# Fitting a nanobody to riboflavin kinase

A methionine on a loop of riboflavin kinase sits among aromatic side chains from the nanobody modelled against it. The enzyme, here from candidate-phyla bacteria and possibly represented by a single domain, is our target. All structures and binding outcomes below are predictions, with no experimental measurements behind them.

Target sequence: MKFRRKVYHGSKIGRKIGFPTINLNIRHFDEHHGHGVYICRIAISGEHHNGLLYFGPKMNHPGNVLEIYIQNFHRTIYGQWISFEVGKKIRKAMTFKTTDSLKKQIQKDLEQGLIRI

Starting nanobody: QVQLVESGGGLVQAGGSLKVSCAASGRSISGYNMAWFRQAPGKEREFVSGISRNGNTYYADSVKGRFTISRDNTKNTVSLQMDSLKPEDTAVYYCAAFKDWYPLGSVVEDDAYWGQGTQVTVSS

Predicted structure:
């Protein structure tokens, strides 16, 4: 399922640990999707990227958020419009012992997304 | 340093109600986001409900409309009122305190304080 949304600032902690994220408006996303982590493809200025999408609660935000990590992507795009296609839900949000465990899981998620795309 | 102790778990029949509470000590929870997680046998710990330091509330889809989270910063407590309970709500319920949310909805245990849990069992 394909979307076009404006990019807002994502996780401060994500930026600090090397996994910067972007936030997007959640409008109508819950009509077709439950909470969880999804594989996604992102189109930015004619370029295509792989990523991970999260839909669900975020404690410092009223209601649910729509959050994307774009693999191997380092440009600042806040305020720009992007397109993205949502693939399969690959897991629920998880609890990790350490930040290193989280990083390893994100890498596994991306590898799973590569195989499925 | 925050210590969290859950209470109020027990056995209840399907369709019934139960209130679990989390008492915090050592530091005020006013600066913390608070959440309830649950873990059923053989399953991963999952998010149930949260309440931000500003009072905004959050619910997993599976409990929305049935569960109500609240906090009382004066009493240093967080509570979860659970109505219309189902057998699939059976789990150990954990209280957590944390300041930041990691990417992709992640919780990192080493950066959060956790209680020991309270058992909730819903019989059919």
């Amino acid at each position: 399922m394909k979307f076009r949304r404006k990019v807002y600032h994502g996780s401060k902690i994500g930026r600090k640990i090397g996994f910067p994220t972007i936030n997007l408006n959640i409008r109508h996303f819950d009509e077709h999707h439950g909470h969880g982590v999804y594989i996604c493809r992102i189109a930015i200025s004619g370029e295509h990227h792989n990523g991970l999408l999260y839909f669900g609660p975020k404690m410092n935000h009223p209601g649910n958020v729509l959050e994307i990590y774009i693999q191997n992507f380092h440009r600042t795009i806040y305020g720009q419009w992007i397109s993205f296609e949502v693939g399969k839900k690959i897991r629920k949000a998880m609890t990790f012992k350490t930040t290193d465990s989280l990083k390893k899981q994100i890498q596994k998620d991306l590898e799973q997304g590569l195989i499925r795309i | 340093q925050v210590q969290l102790v859950e209470s109020g778990g027990g056995l209840v029949q399907a369709g019934g109600s139960l209130k679990v509470s989390c008492a915090a000590s050592g530091r005020s929870i006013s600066g913390y986001n608070m959440a309830w997680f649950r873990q059923a046998p053989g399953k991963e710990r999952e998010f149930v409900s949260g309440i931000s330091r500003n009072g905004n509330t959050y619910y997993a889809d599976s409990v929305k409309g049935r569960f109500t989270i609240s906090r009382d910063n004066t009493k240093n407590t967080v509570s979860l009122q659970m109505d219309s309970l189902k057998p699939e709500d059976t789990a150990v319920y954990y209280c957590a305190a944390f300041k930041d949310w990691y990417p992709l909805g992640s919780v990192v245990e080493d950066d959060a304080y956790w209680g020991q849990g309270t058992q909730v069992t819903v019989s059919s």

Numbering runs sequentially along each chain and follows no antibody scheme. The methionine is the target's Met59, met at the outset by binder residues Asn33, Phe47, Tyr58, Phe98 and Trp101. The binder's third complementarity-determining region, CDR3, also reaches the target's helical residues Ile13, Ile17 and Leu102, and pairs with the target backbone from Met94 to Lys97.

Each round applies edits to the template, the best design so far, beginning with the starting nanobody.

## Round 1: R53G

R53G removes a long, positive side chain from CDR2, and predicted affinity stays about level. Arg53 only grazes the target's Asn60, and glycine makes no lasting contact, so there seems little to lose. Binder Tyr58 also slips off the target's Lys58. The template is unchanged.

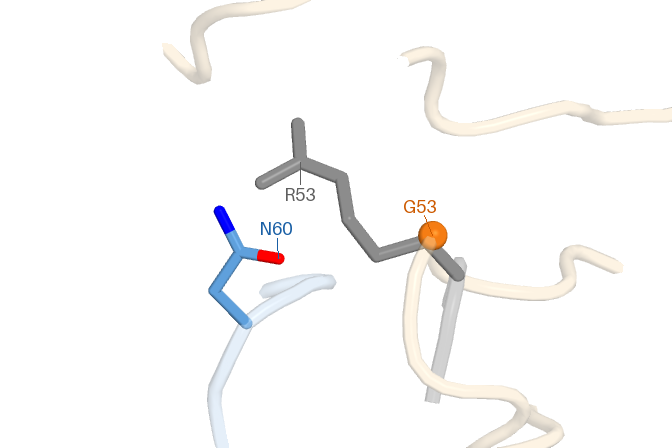
R53G beside target Asn60, with the old side chain in gray, the new one in orange and the target's residues in blue. The close-ups each come from a single predicted structure, whose polar contacts are dashed; the text goes by what most predictions agree on, which may be fewer bonds.

## Round 2: S52V and P103R

Together, S52V in CDR2 and P103R in CDR3 are predicted to diminish binding greatly. In the template, Ser52 brushes the target's Met59, while Pro103 rests against its Gly14 and Ile17. The variant cannot be placed reliably, so its contacts are unknown. Trading a compact, rigid proline for a long, charged arginine could disturb the loop, though valine may share the blame. Neither edit is kept.

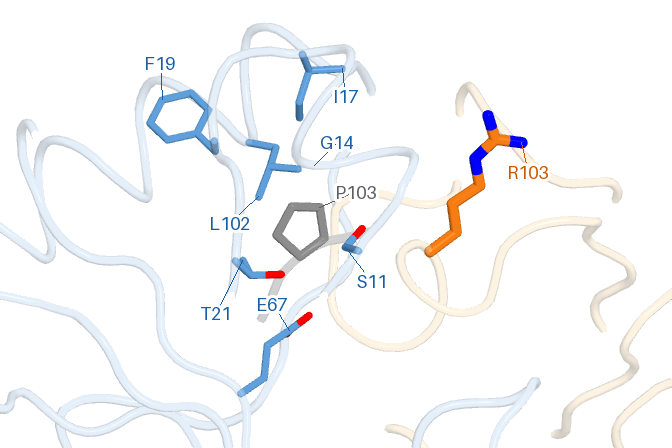
P103R, with the variant laid onto the earlier design's pose, near target Gly14, Ile17 and Thr21.

## Round 3: G105F

With G105F in CDR3, predicted affinity decreases sharply. Gly105 lies just within reach of the target's Tyr54, Glu67, Ala93 and Met94, and no dependable complex emerges once it carries a ring. There may be no room for a side chain here, or the loop may need a backbone shape that glycine adopts easily. Glycine stays.

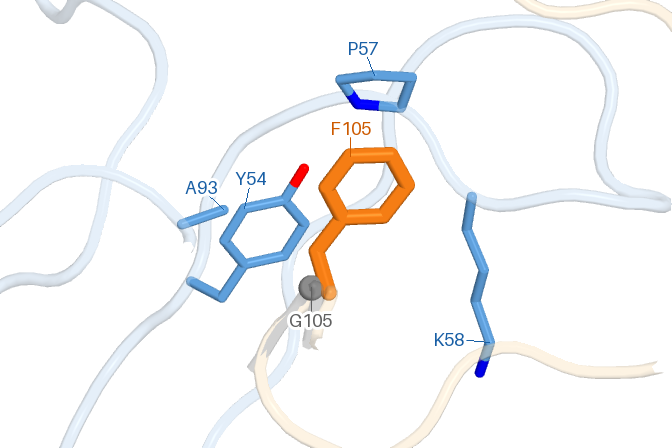
G105F with target Tyr54, Pro57, Lys58 and Ala93.

## Round 4: S106F and V107M

S106F and V107M enlarge neighbouring CDR3 residues and are predicted to diminish binding by a wide margin. Ser106 tucks against the target's Phe96 and Leu102. Val107 touches target Thr95 and forms backbone hydrogen bonds with Met94 and Phe96. How the variant sits is uncertain, but a ring in place of the small serine could pry this backbone pairing apart. Both edits are dropped.

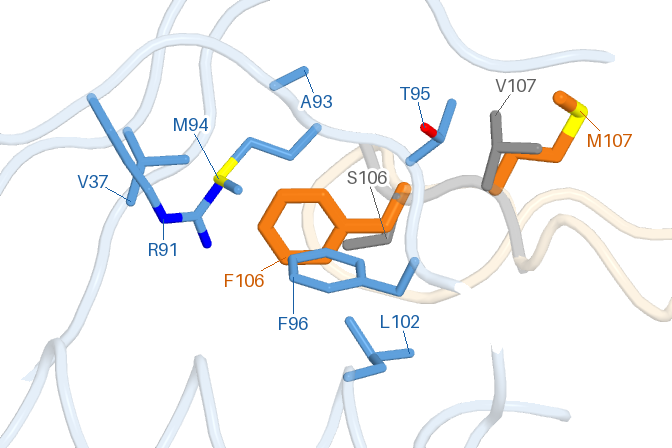
S106F and V107M near target Met94, Thr95, Phe96 and Leu102.

## Round 5: N33Y, D100M and V108D

N33Y in CDR1 joins D100M and V108D in CDR3, and predicted affinity decreases steeply. Beforehand, Asn33 touches the target's Met59 and hydrogen-bonds to its Asn60, Asp100 meets its Ile13, and Val108 lies against its Thr98 and Thr99. The variant has no trustworthy placement. Crowding at position 33 and a partly buried charge at 108 are both plausible, but the edits cannot be separated. The template stands.

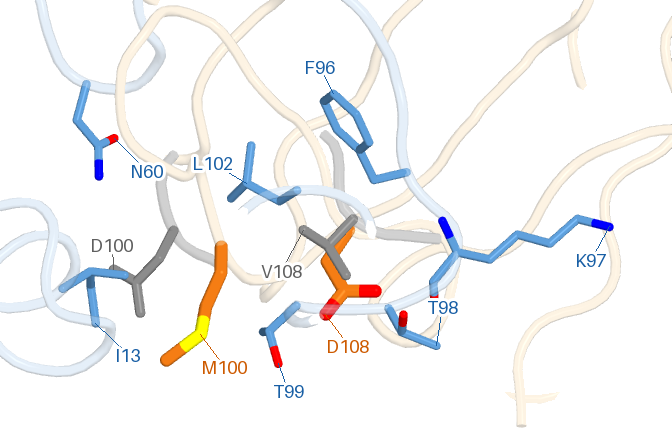
V108D and D100M with target residues including Ile13, Thr98 and Thr99.

## Round 6: Y58F, L104A and E109R

Y58F in CDR2, combined with L104A and E109R in CDR3, is predicted to diminish binding. Without its hydroxyl, residue 58 loses hydrogen bonds to the target backbone at Met59 and His61, although the ring still touches both. Leu104 nestles among the target's Leu52, Tyr54 and Ile106 and makes a backbone hydrogen bond to its Glu67, whereas alanine makes only glancing contacts. Arg109 keeps the contacts of the glutamate it replaces. Vacating a hydrophobic pocket is a likely cost, though it is not isolated here. None of the edits is retained.

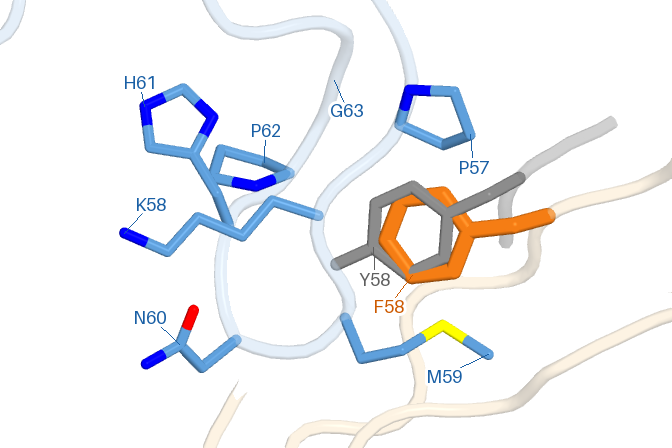
Y58F against the target loop from Pro57 to Gly63.

## Round 7: F98V

F98V shrinks a CDR3 side chain, with little change in predicted binding. Phe98 leans on the target's Met59, while valine finds no steady partner. Elsewhere, binder Asn56 and Tyr58 lose touch with target Pro62 and Lys58 respectively, and binder Glu109 exchanges packing for a hydrogen bond at target Thr95. This ring appears dispensable, but with no gain the template keeps it.

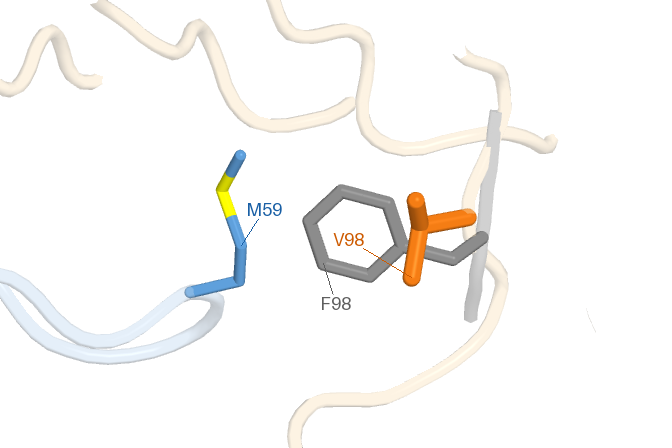
F98V beside target Met59.

## Round 8: V107F

V107F in CDR3 is predicted to boost binding. Like valine, phenylalanine lies against the target's Thr95 and pairs through its backbone with Met94 and Phe96. The broader ring may cover this strand more fully. The contacts alone do not explain the gain, since no partner is added and binder Phe47 and Asn56 lose target Met59 and Pro62 respectively. This variant becomes the template.

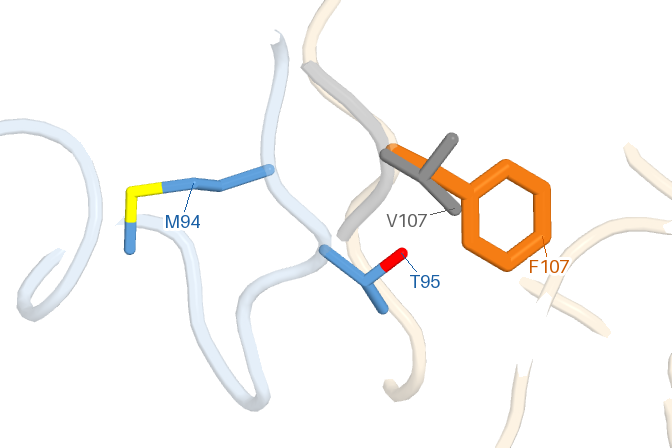
V107F alongside target Met94 and Thr95.

## Round 9: Y58F and E109L

When Y58F is paired with E109L, predicted affinity decreases. In this template, Tyr58 hydrogen-bonds to the target backbone at Lys58, Asn60 and His61. Phenylalanine rests on target Pro57, Lys58 and Met59 but cannot make those bonds. Leu109 preserves the backbone bond to target Phe96 and extends its packing from Thr95 to Phe96 and Lys97. The missing hydroxyl is the more apparent cost, though neither edit is tested alone. Both are set aside.

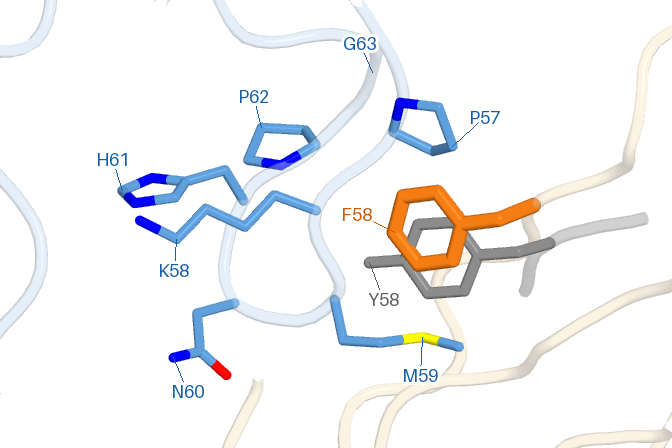
Y58F with target residues including Lys58, Met59, Asn60 and His61.

## Round 10: N56Q

N56Q lengthens a CDR2 side chain by one carbon, and predicted affinity holds steady. Asn56 skims the target's Asn60, His61 and Pro62. Glutamine reaches far enough to bond to the His61 backbone and lie against Pro62. An exposed hydrogen bond competes with water, which may be why the added contact earns nothing. The template retains asparagine.

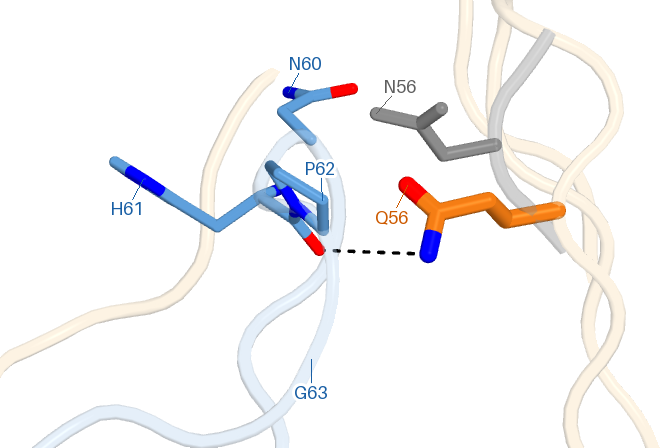
N56Q near target Asn60, His61, Pro62 and Gly63.

## Round 11: S106L

S106L in CDR3 brings a large decrease in predicted affinity. Serine fits against the target's Phe96 and Leu102, but with leucine the nanobody finds no convincing position. Hydrophobic neighbours might seem to invite leucine, yet this single edit suggests that space is the tighter constraint. The same crowding could account for round 4. Ser106 remains.

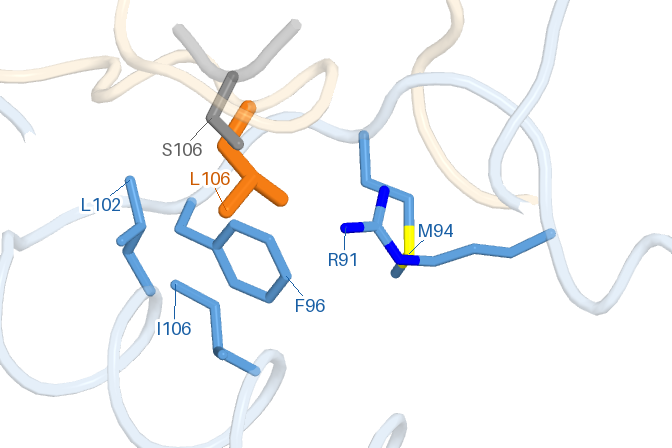
S106L among target Arg91, Met94, Phe96, Leu102 and Ile106.

## Round 12: G50R

G50R puts an arginine into CDR2 and leaves predicted binding much the same. Glycine hardly reaches the target's Met59, whereas arginine lies against it. Meanwhile binder Tyr58 loses its contact with that methionine and its bond to the target's His61 backbone, so gain and loss may cancel. The edit is not carried forward.

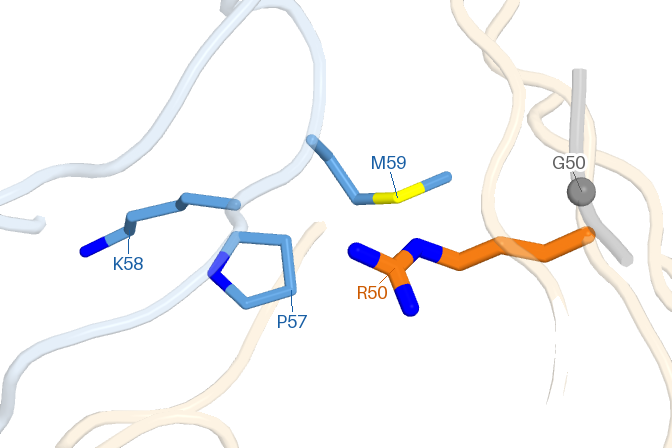
G50R next to target Pro57, Lys58 and Met59.

## Round 13: S52I, P103S and S106M

S52I, P103S and S106M are jointly predicted to diminish binding severely. In the template, Ser52 contacts the target's Met59 and Asn60, Pro103 its Gly14, Ile17 and Thr21, and Ser106 its Phe96 and Leu102. The edited complex is too uncertain to read. Another large residue at 106 fits the crowding explanation, although the other edits could contribute. All are discarded.

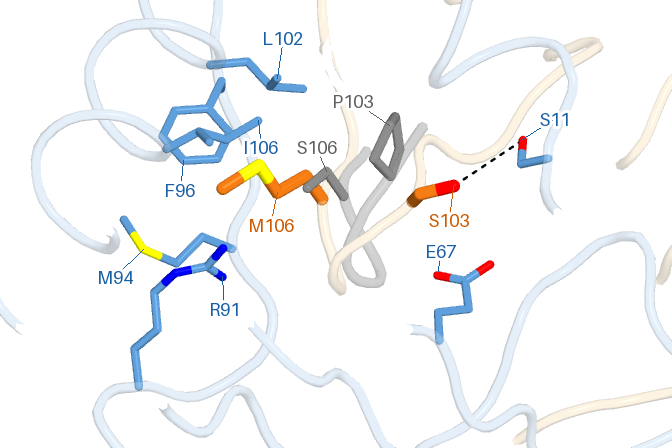
P103S and S106M with target residues including Ser11, Glu67, Phe96 and Leu102.

## Round 14: S52D, Y58F and L104F

With S52D, Y58F and L104F, predicted affinity increases. Asp52 keeps serine's contacts and adds a hydrogen bond to the target's Asn60 backbone. Phe104 keeps leucine's partners and the backbone bond to target Glu67, and now also reaches Tyr69. Phe58 again gives up tyrosine's hydrogen bonds, while binder Tyr102 and Val108 gain contact with target Thr99.

Since both earlier variants containing Y58F fall behind, the fuller pocket or the new bond probably supplies the benefit, but credit cannot be assigned. All three edits enter the template.

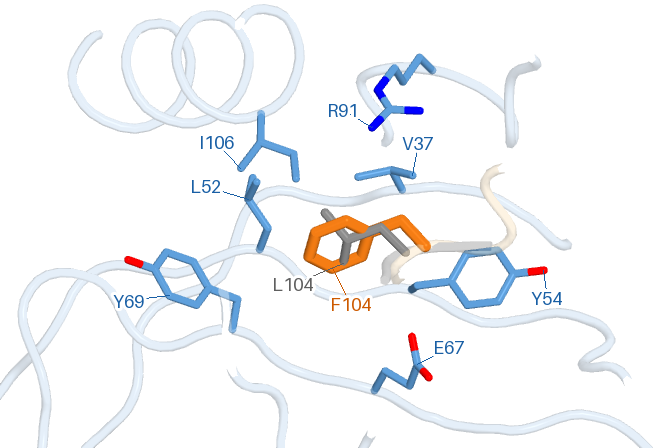
L104F amid target residues including Leu52, Tyr54, Glu67, Tyr69 and Ile106.

## Round 15: N33Q

N33Q in CDR1 is predicted to diminish binding markedly. Glutamine keeps asparagine's contact with the target's Met59 and adds a hydrogen bond to its Asn60. However, binder Asp52 loses both its packing and its bond at Asn60, and binder Phe58 loses target Lys58. The longer side chain seems to displace its neighbours, so a new bond must be weighed against what it disturbs. Asn33 is kept.

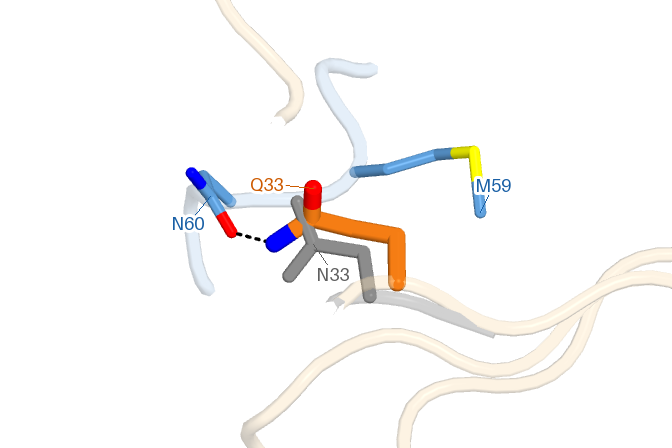
N33Q beside target Met59 and Asn60.

## Round 16: R53Y, Y102D and F104Y

After R53Y, Y102D and F104Y, predicted affinity decreases drastically. Arg53 is peripheral, but Tyr102 covers the target's Ile13, Ile17, Thr99 and Leu102, and Phe104 occupies the pocket between its Leu52 and Ile106. No reliable arrangement is found for the variant. Aspartate would bring charge to a largely oily patch, and tyrosine would push a hydroxyl into the pocket. Either could be costly, and the template stays as it is.

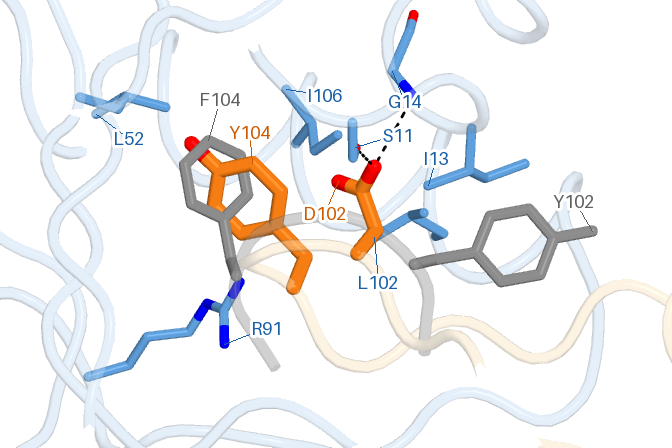
F104Y and Y102D with target residues including Ile13, Leu52, Leu102 and Ile106.

## Round 17: F58L

F58L in CDR2 makes no appreciable difference to predicted affinity. Leucine keeps the ring's contacts with the target's Pro57 and Met59 and lets go of Lys58. Once the hydroxyl is gone, a smaller hydrophobic side chain apparently serves about as well. Phe58 stays in the template.

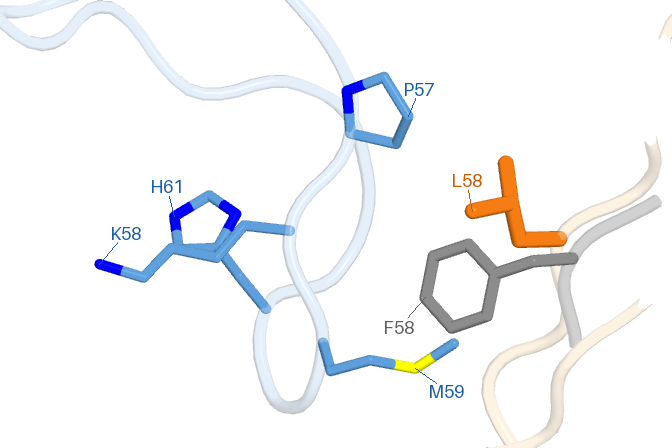
F58L near target Pro57, Lys58, Met59 and His61.

## Round 18: W101M and E109L

W101M and E109L, both in CDR3, are predicted to boost binding. Trp101 spans the target's Pro57, Lys58 and Met59, whereas methionine touches only Met59. Leu109 preserves glutamate's contacts with target Thr95 and Lys97 and its backbone bond to Phe96. Binder Phe107 now reaches target Met59 as binder Phe98 leaves it. Binder Asn56 regains target Pro62, and binder Tyr102 and Val108 release target Thr99.

A slimmer, flexible residue at 101 may let the binder settle around Met59, but the contacts do not establish this, and neither edit is isolated. Both are carried forward.

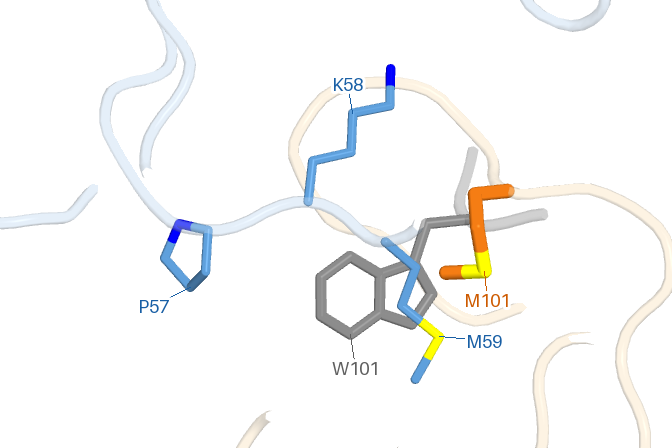
W101M with target Pro57, Lys58 and Met59.

## The resulting nanobody

The best design overall comes from round 18 and carries S52D, Y58F, W101M, L104F, V107F and E109L. Its predicted affinity is far above that of the start, and its interface is modelled with confidence.

Final sequence: QVQLVESGGGLVQAGGSLKVSCAASGRSISGYNMAWFRQAPGKEREFVSGIDRNGNTFYADSVKGRFTISRDNTKNTVSLQMDSLKPEDTAVYYCAAFKDMYPFGSFVLDDAYWGQGTQVTVSS

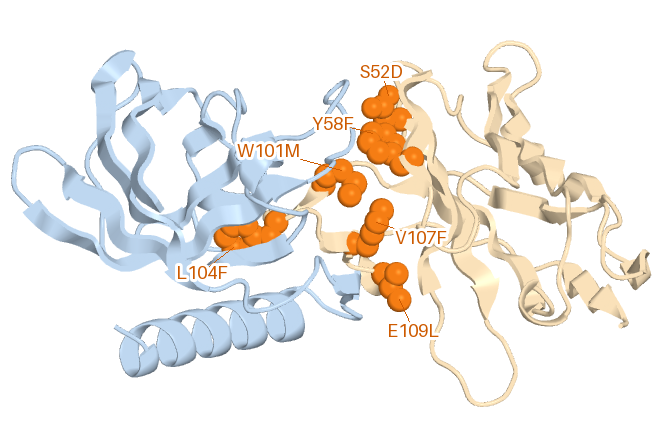
The whole final complex, with the target in pale blue, the binder in pale orange and side chains that differ from the start as orange spheres.

## What this target wants from a binder

The predictions favor an interface carried mainly by CDR3. Binder position 104 suits a large nonpolar side chain, with phenylalanine reaching the target's Leu52, Tyr54, Tyr69 and Ile106. Binder Tyr102 and Pro103 cover the neighbouring helical surface. Positions 107, 109 and 110 pair with the target backbone at Phe96 and Lys97, and Asp110 adds a salt bridge to that lysine. Phenylalanine at 107 is the only predicted gain traced to a single edit.

Around the target's Met59 and Asn60, the favored binder combines hydrophobic residues at 58 and 101 with short polar ones, Asn33 and Asp52. The support for Asp52, Met101, Phe104 and Leu109 comes from combined edits. The single edits at 50, 53, 56 and 98 make little predicted difference.

The predictions most clearly disfavor enlarging the binder's Gly105, Ser106 or Asn33. Combined edits also caution against replacing Pro103, putting charge at 102 or 108, using valine or isoleucine at 52, and using alanine or tyrosine at 104. Overall, they favor nonpolar bulk at 104 and 107, with the residues between them kept small.